Mutations at a nanobody interface

The target was a polymerase nucleotidyl transferase domain-containing protein from Pseudomonadota.

Target sequence: MNRTEAINRLKQHADAVKDMGATALYLFGSTARNDARASSDLDLFIDYDPAKRFSLIDLVSIKQFLEENLAMTVDVTTRNSLHPMLRSDIEQSAVRVF

Starting nanobody, numbered sequentially along the chain: EVQLLESGGGEVQPGGSLRLSCAASGFTFEGNPMSWYRQAPGKQREWVSVIYLTRVTAYAESVKGRFTISRDNAKNTLYLQMSSLRAEDTAVYYCAKDEYYGNGEDDYWGQGTLVTVKP

This is the structural model for those sequences.
């Protein structure tokens, strides 16, 4: 799946992902660089409202929902869970979906 | 005041089915994600399933494909349809109103309903 296709398909599900607590969704990794292989995972990170509770259950829910609707493996994390040594590079190359 | 009343527990043989219900009151039911948790004797409470406002659902890996969460917003009722039950599913099952996206310690909980799957 190329970057443009990934973004378009993720946008189709934006309302459900927002309902599960995401305020922003970003694509990163090999798909964002347009060098994904057929077996590549879709790498995502999100922002959420810190005044609300957001938990690992919500991340699992977003992961399961997107895997079912995209028929591919999806990894979802939060911005704060990105490794500190890699966060700046990831943020510079990430593509905002919504 | 928030009230959650679970029912439908009982004894079943392995491979059997049960449907749990949770009657909810004291809050806007349709405006909240709802969850099931369970606690086996001597173990920590674990998340089982969640259903969101959009009716998107998610499940713990151990129950995915065997359990189905649903809600009836007109009746303020949460359900858990359990099938292909196993001995490790023996637990007290709790309905929970998550404080907006599900978490453990300050959520509202029912008193629980016991499910026993005979060895």
């Amino acid at each position: 799946m190329n970057r443009t296709e990934a973004i378009n398909r993720l946008k189709q599900h934006a309302d459900a992902v927002k309902d599960m607590g995401a305020t922003a969704l970003y694509l990163f990794g090999s798909t964002a660089r347009n060098d994904a292989r057929a077996s590549s995972d879709l790498d995502l990170f999100i922002d959420y409202d810190p005044a609300k509770r957001f938990s690992l259950i919500d991340l699992v829910s977003i992961k399961q929902f997107l895997e079912e609707n995209l028929a591919m493996t999806v990894d979802v994390t939060t911005r704060n869970s990105l490794h500190p040594m890699l966060r700046s590079d990831i943020e510079q190359s990430a593509v905002r979906v919504f | 005041e928030v009230q959650l009343l679970e029912s439908g527990g009982g004894e079943v043989q392995p491979g059997g089915s049960l449907r749990l219900s949770c009657a909810a009151s004291g809050f806007t039911f349709e405006g909240n994600p709802m969850s099931w948790y369970r606690q086996a004797p001597g173990k920590q409470r674990e998340w089982v399933s969640v259903i969101y406002l959009t009716r998107v659902t998610a499940y713990a890996e151990s129950v995915k494909g065997r359990f189905t969460i649903s809600r009836d917003n007109a009746k303020n009722t949460l359900y858990l349809q359990m099938s292909s039950l196993r001995a490790e599913d023996t637990a007290v099952y709790y309905c929970a109103k998550d404080e907006y996206y599900g978490n453990g310690e300050d959520d509202y909980w029912g008193q629980g309903t016991l499910v026993t799957v005979k060895p």

Every complex here was modelled, and every binding outcome was a prediction, not a measurement.

We begin with N103Y, in CDR3, whose predicted hold on the target was neither firmer nor looser than that of the starting design, our incumbent. The asparagine had grazed target R53, while the tyrosine rested against target A51. Elsewhere, binder K64 lost its salt bridge to target E68. Gain and loss may have cancelled, and the incumbent stayed.

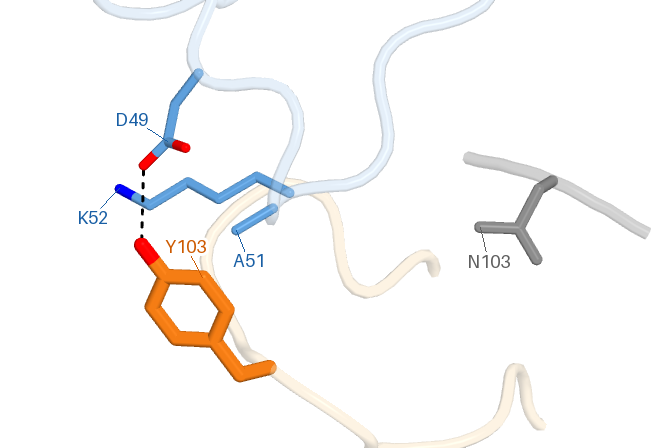
N103Y near target D49, A51 and K52, with the old binder laid onto the new pose, the old side chain gray, the new one orange and target residues blue. Here and below, any dashes link polar atoms that lie close in one sampled model; the text follows the consensus of the predictions, so the two can differ.

Y52N+Y101K, if tested, was expected to finish far behind the incumbent. Binder Y52, in CDR2, had lain against target M20 and S61 and hydrogen-bonded to target D58 and S61, while Y101, in CDR3, leaned on that same D58. The mutant could not be placed reliably. Losing two aromatic rings probably removed important packing, but we cannot divide the blame.

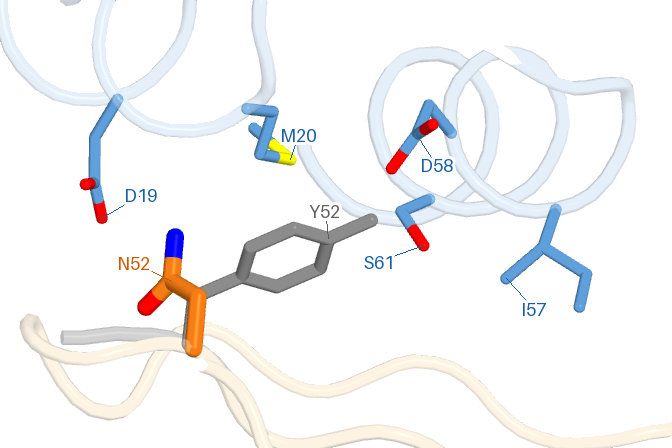
Y52N laid onto the earlier pose, among target M20, D58 and S61.

Swapping in L53R, in CDR2, gave a much stronger predicted binder. Leucine had scarcely reached D19, on a target helix, whereas arginine packed against it and formed a salt bridge. Binder D98 also gained a salt bridge to the target's own R53. These charge pairs apparently outweighed the loss of binder T54's hydrogen bonds to D19 and binder K64's bridge to target E68. This mutant became the incumbent.

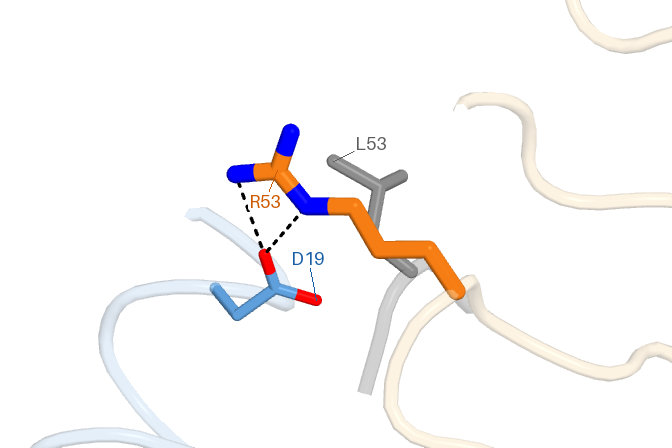
L53R beside target D19.

The T54Y mutant, set against that new incumbent, was a far weaker binder in the prediction. Both side chains at this CDR2 position touched target D19, and binder Y100 even gained a hydrogen bond to the D19 backbone. The ring may have been too bulky, but the contacts did not explain the drop.

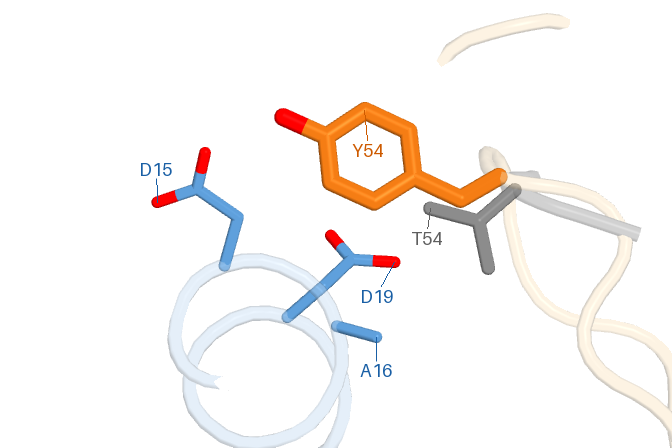
T54Y beside target D15, A16 and D19.

Against the incumbent, A58L+G102L was predicted to leave the nanobody a much poorer binder. In CDR2, A58 had sat against target S61, and in CDR3, G102 had brushed target R53. With both leucines, no dependable pose emerged. Perhaps one crowded the target helix or the other restricted the binder's loop.

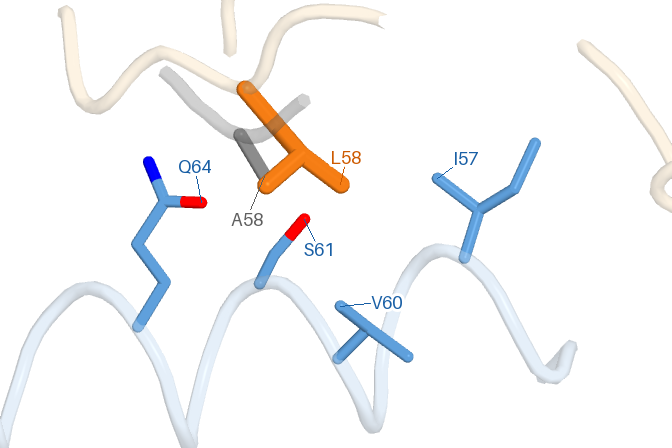
A58L beside target I57, V60, S61 and Q64.

Judged against the incumbent, the T54L mutant's modelled hold was firmer, and the mutation was carried forward. Leucine kept threonine's packing on target D19 and added a backbone hydrogen bond to it. A leucine side chain cannot make hydrogen bonds, so it presumably helped by settling the loop into a better position.

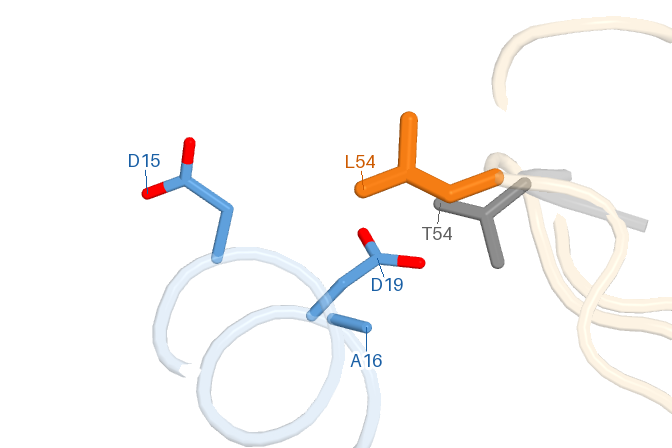
T54L beside target D15, A16 and D19.

Y100G was expected to come out level with the incumbent and was not kept. This CDR3 tyrosine had only skimmed target K52, and glycine only skimmed target R53. In this background, the ring seemed to contribute little.

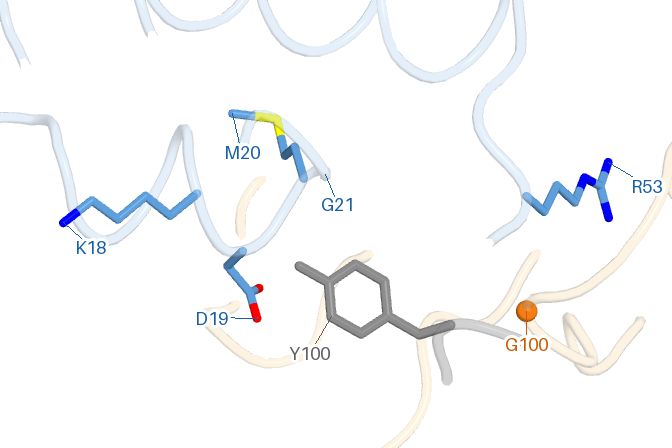
Y100G with target K18, D19, M20, G21 and R53.

Introducing L54F+D107S greatly weakened predicted binding. Phenylalanine still packed against target D19, but the backbone hydrogen bond was gone. In CDR3, D107 had formed a salt bridge with target R53, while serine made no lasting contact. An awkward ring, a missing charge or both could have been responsible.

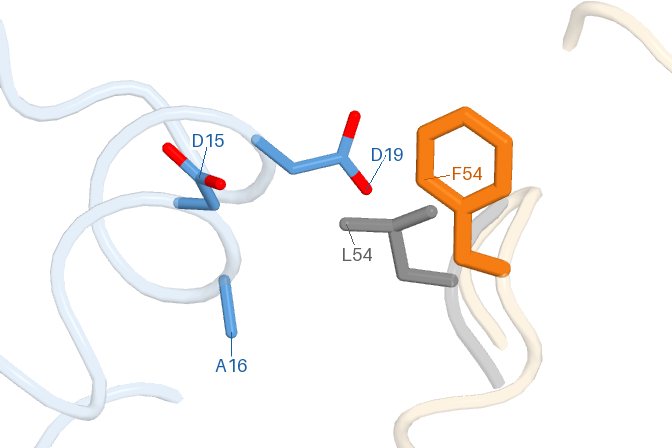
L54F beside target D15, A16 and D19.

R55G+D98T, set against the incumbent, was computed to be a stronger binder and took its place. Position 55, in CDR2, had no stable target contact before or after. In CDR3, D98 had by then no steady contact either, whereas threonine packed against target R53. That packing may have helped, as may glycine's backbone freedom, but neither mutation was tried alone.

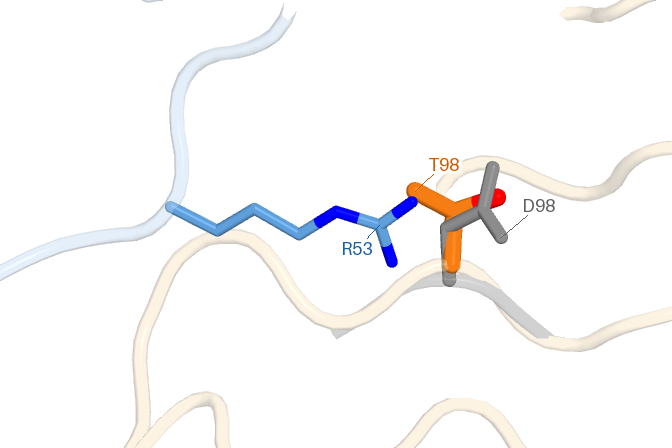
D98T beside target R53.

Against this incumbent, L54V was predicted to make a poorer binder. Leucine had touched target D15 and D19 while holding the backbone hydrogen bond to D19. Valine touched target A16 and D19 and lacked that bond. Like threonine, it is short and branches next to the backbone, a shape that seemed to fit less well.

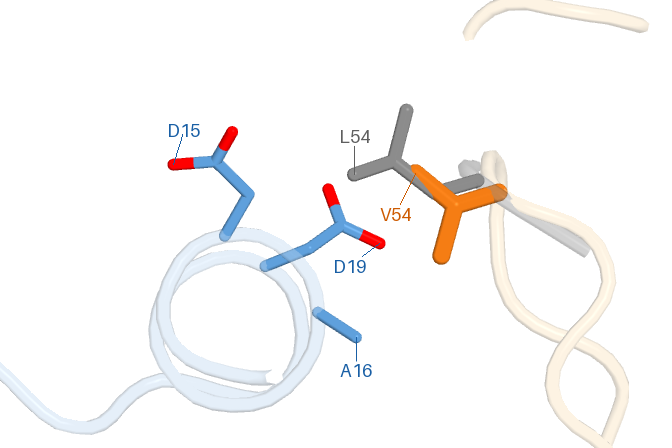
L54V beside target D15, A16 and D19.

With L54R+Y100A, the predicted hold was looser than the incumbent's. Arginine packed against target D19 without forming a salt bridge, and gave up both the contact with target D15 and the backbone hydrogen bond. Binder Y100 had come to rest on target R53, while alanine merely grazed target I57 and D58. New contacts from binder Y101 to target D19, M20 and G21 apparently did not compensate. Notice that placing a positive charge near aspartates did not guarantee a charge pair.

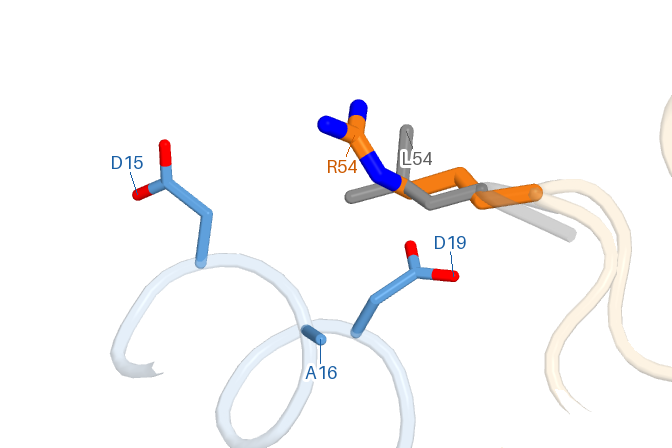
L54R beside target D15, A16 and D19.

Y100H, if tested, was expected to run about even with the incumbent, which stayed. Tyrosine's packing against target R53 gave way to faint histidine contacts with target R53 and D58. Together with the earlier glycine, this suggested a tolerant position.

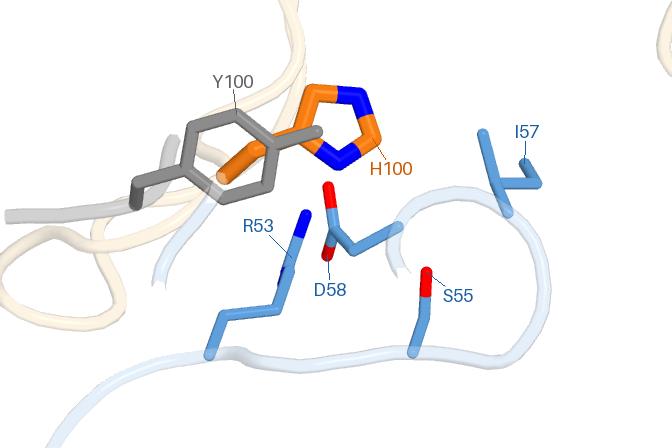
Y100H with target R53, S55, I57 and D58.

Swapping in Y52V left a far weaker predicted binder. Tyrosine had combined packing on target M20 and S61 with hydrogen bonds to target D58 and S61, and with valine the nanobody found no convincing placement. A short, nonpolar side chain probably could not span those partners. This time the loss could be traced to binder position 52 alone.

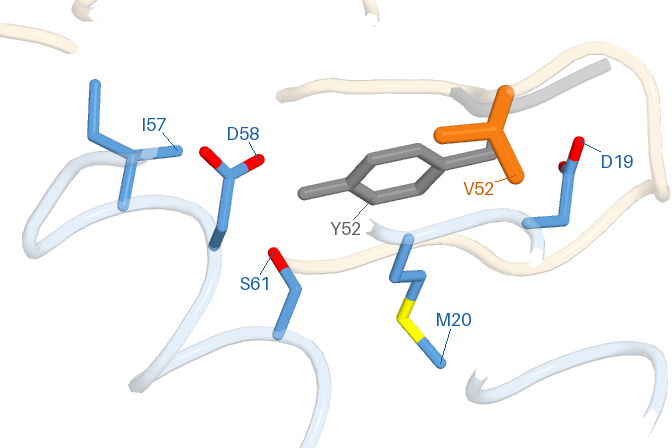
Y52V laid onto the earlier pose, among target M20, D58 and S61.

The Y52W mutant was modelled as roughly equivalent to the incumbent and did not replace it. Tryptophan preserved the packing on target M20 and S61 and the hydrogen bond to S61, and it packed against target D58 instead of hydrogen-bonding to it. Binder L54 lost its backbone bond to target D19, so that bond was evidently not indispensable. Another aromatic ring with a hydrogen-bond donor seemed able to do tyrosine's job.

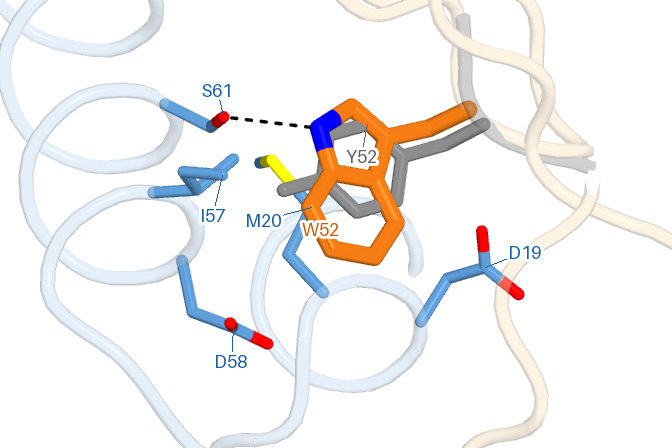
Y52W among target M20, D58 and S61.

Against the incumbent, E99Y was predicted to leave binding essentially unchanged, and it was set aside. Glutamate and tyrosine alike made only glancing contact with target R53, so this CDR3 position probably lay too far out for the exchange to matter.

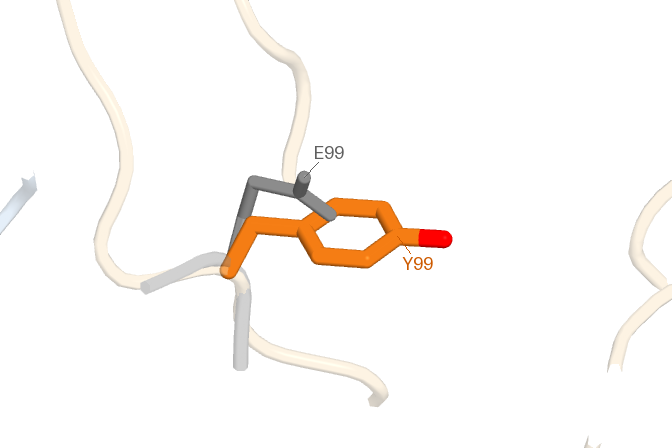
E99Y, with no target residue close enough to be drawn.

Judged against the incumbent, Y52K had a much looser computed hold. Lysine kept contact with target M20 and made a salt bridge to target D58, but lost both the packing and the hydrogen bond at target S61. Binder L54's backbone bond to target D19 went too. Since tryptophan had tolerated that last loss, the missing ring and S61 contacts were the likelier cause.

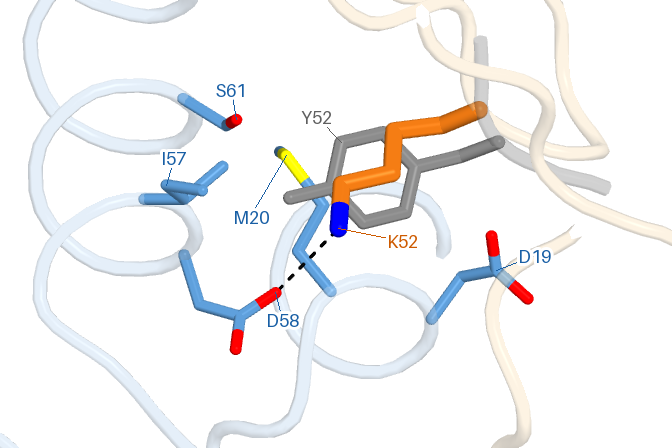
Y52K among target M20, D58 and S61.

V50F+G102R was expected to come out far behind the incumbent. In CDR2, V50 had lightly touched target I57 and S61, and phenylalanine packed against I57. In CDR3, G102 had brushed target A51, while arginine skimmed the target from P50 through R53. Binder D107 lost its salt bridge to target R53. The arginine may have disturbed this positively charged loop, or the phenylalanine may have crowded the interface, and the pair could not tell us which.

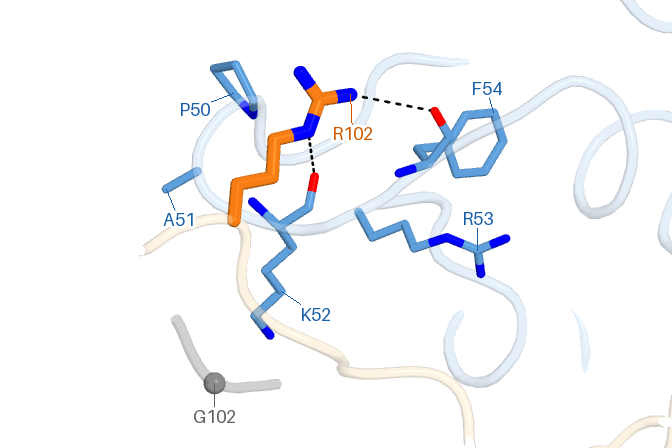
G102R near target P50, A51, K52 and R53, with the old binder laid onto the new pose.

The best design overall therefore carried L53R+T54L+R55G+D98T. It was predicted to bind far better than the start, and its interface was modelled with confidence.

Final sequence: EVQLLESGGGEVQPGGSLRLSCAASGFTFEGNPMSWYRQAPGKQREWVSVIYRLGVTAYAESVKGRFTISRDNAKNTLYLQMSSLRAEDTAVYYCAKTEYYGNGEDDYWGQGTLVTVKP

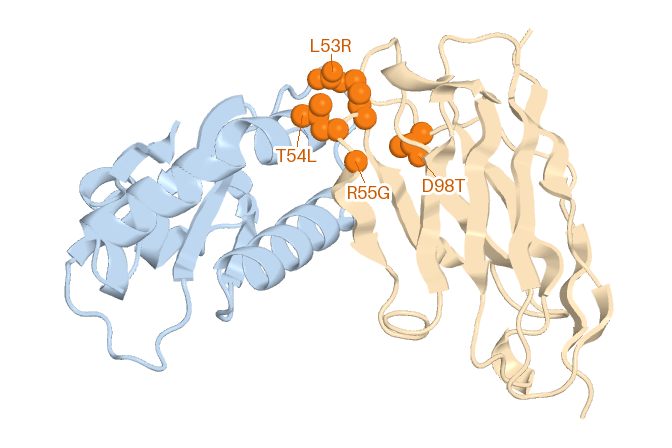
The whole final complex, with the target pale blue, the binder pale orange and the side chains that differ from the start as orange spheres.

So what did this target want from a binder? The predictions favored a CDR2 fitted closely to its helices. That meant an aromatic hydrogen-bond donor, tyrosine or tryptophan, at binder position 52, facing target M20, D58 and S61. It also meant arginine at 53 to pair with target D19, and leucine at 54 to lie against target D15 and D19.

Around that core, binder Y37 and W47 covered target I57, binder V56 met target M20 and F65, and binder Y59 and K64 engaged target Q64, with K64 also bridging to target E68, though none of these positions was varied. In CDR3, the favored design gathered T98, Y100 and the acidic D107 around target R53, while binder positions 99, 100 and 103 tolerated the single mutations tried.

The predictions argued against valine or lysine at binder position 52, and against tyrosine or short, branched side chains at 54. Less certainly, because the mutations came in pairs, they also discouraged phenylalanine or arginine at 54, added bulk at 50, 58 or 102, and removal of the negative charge at 107.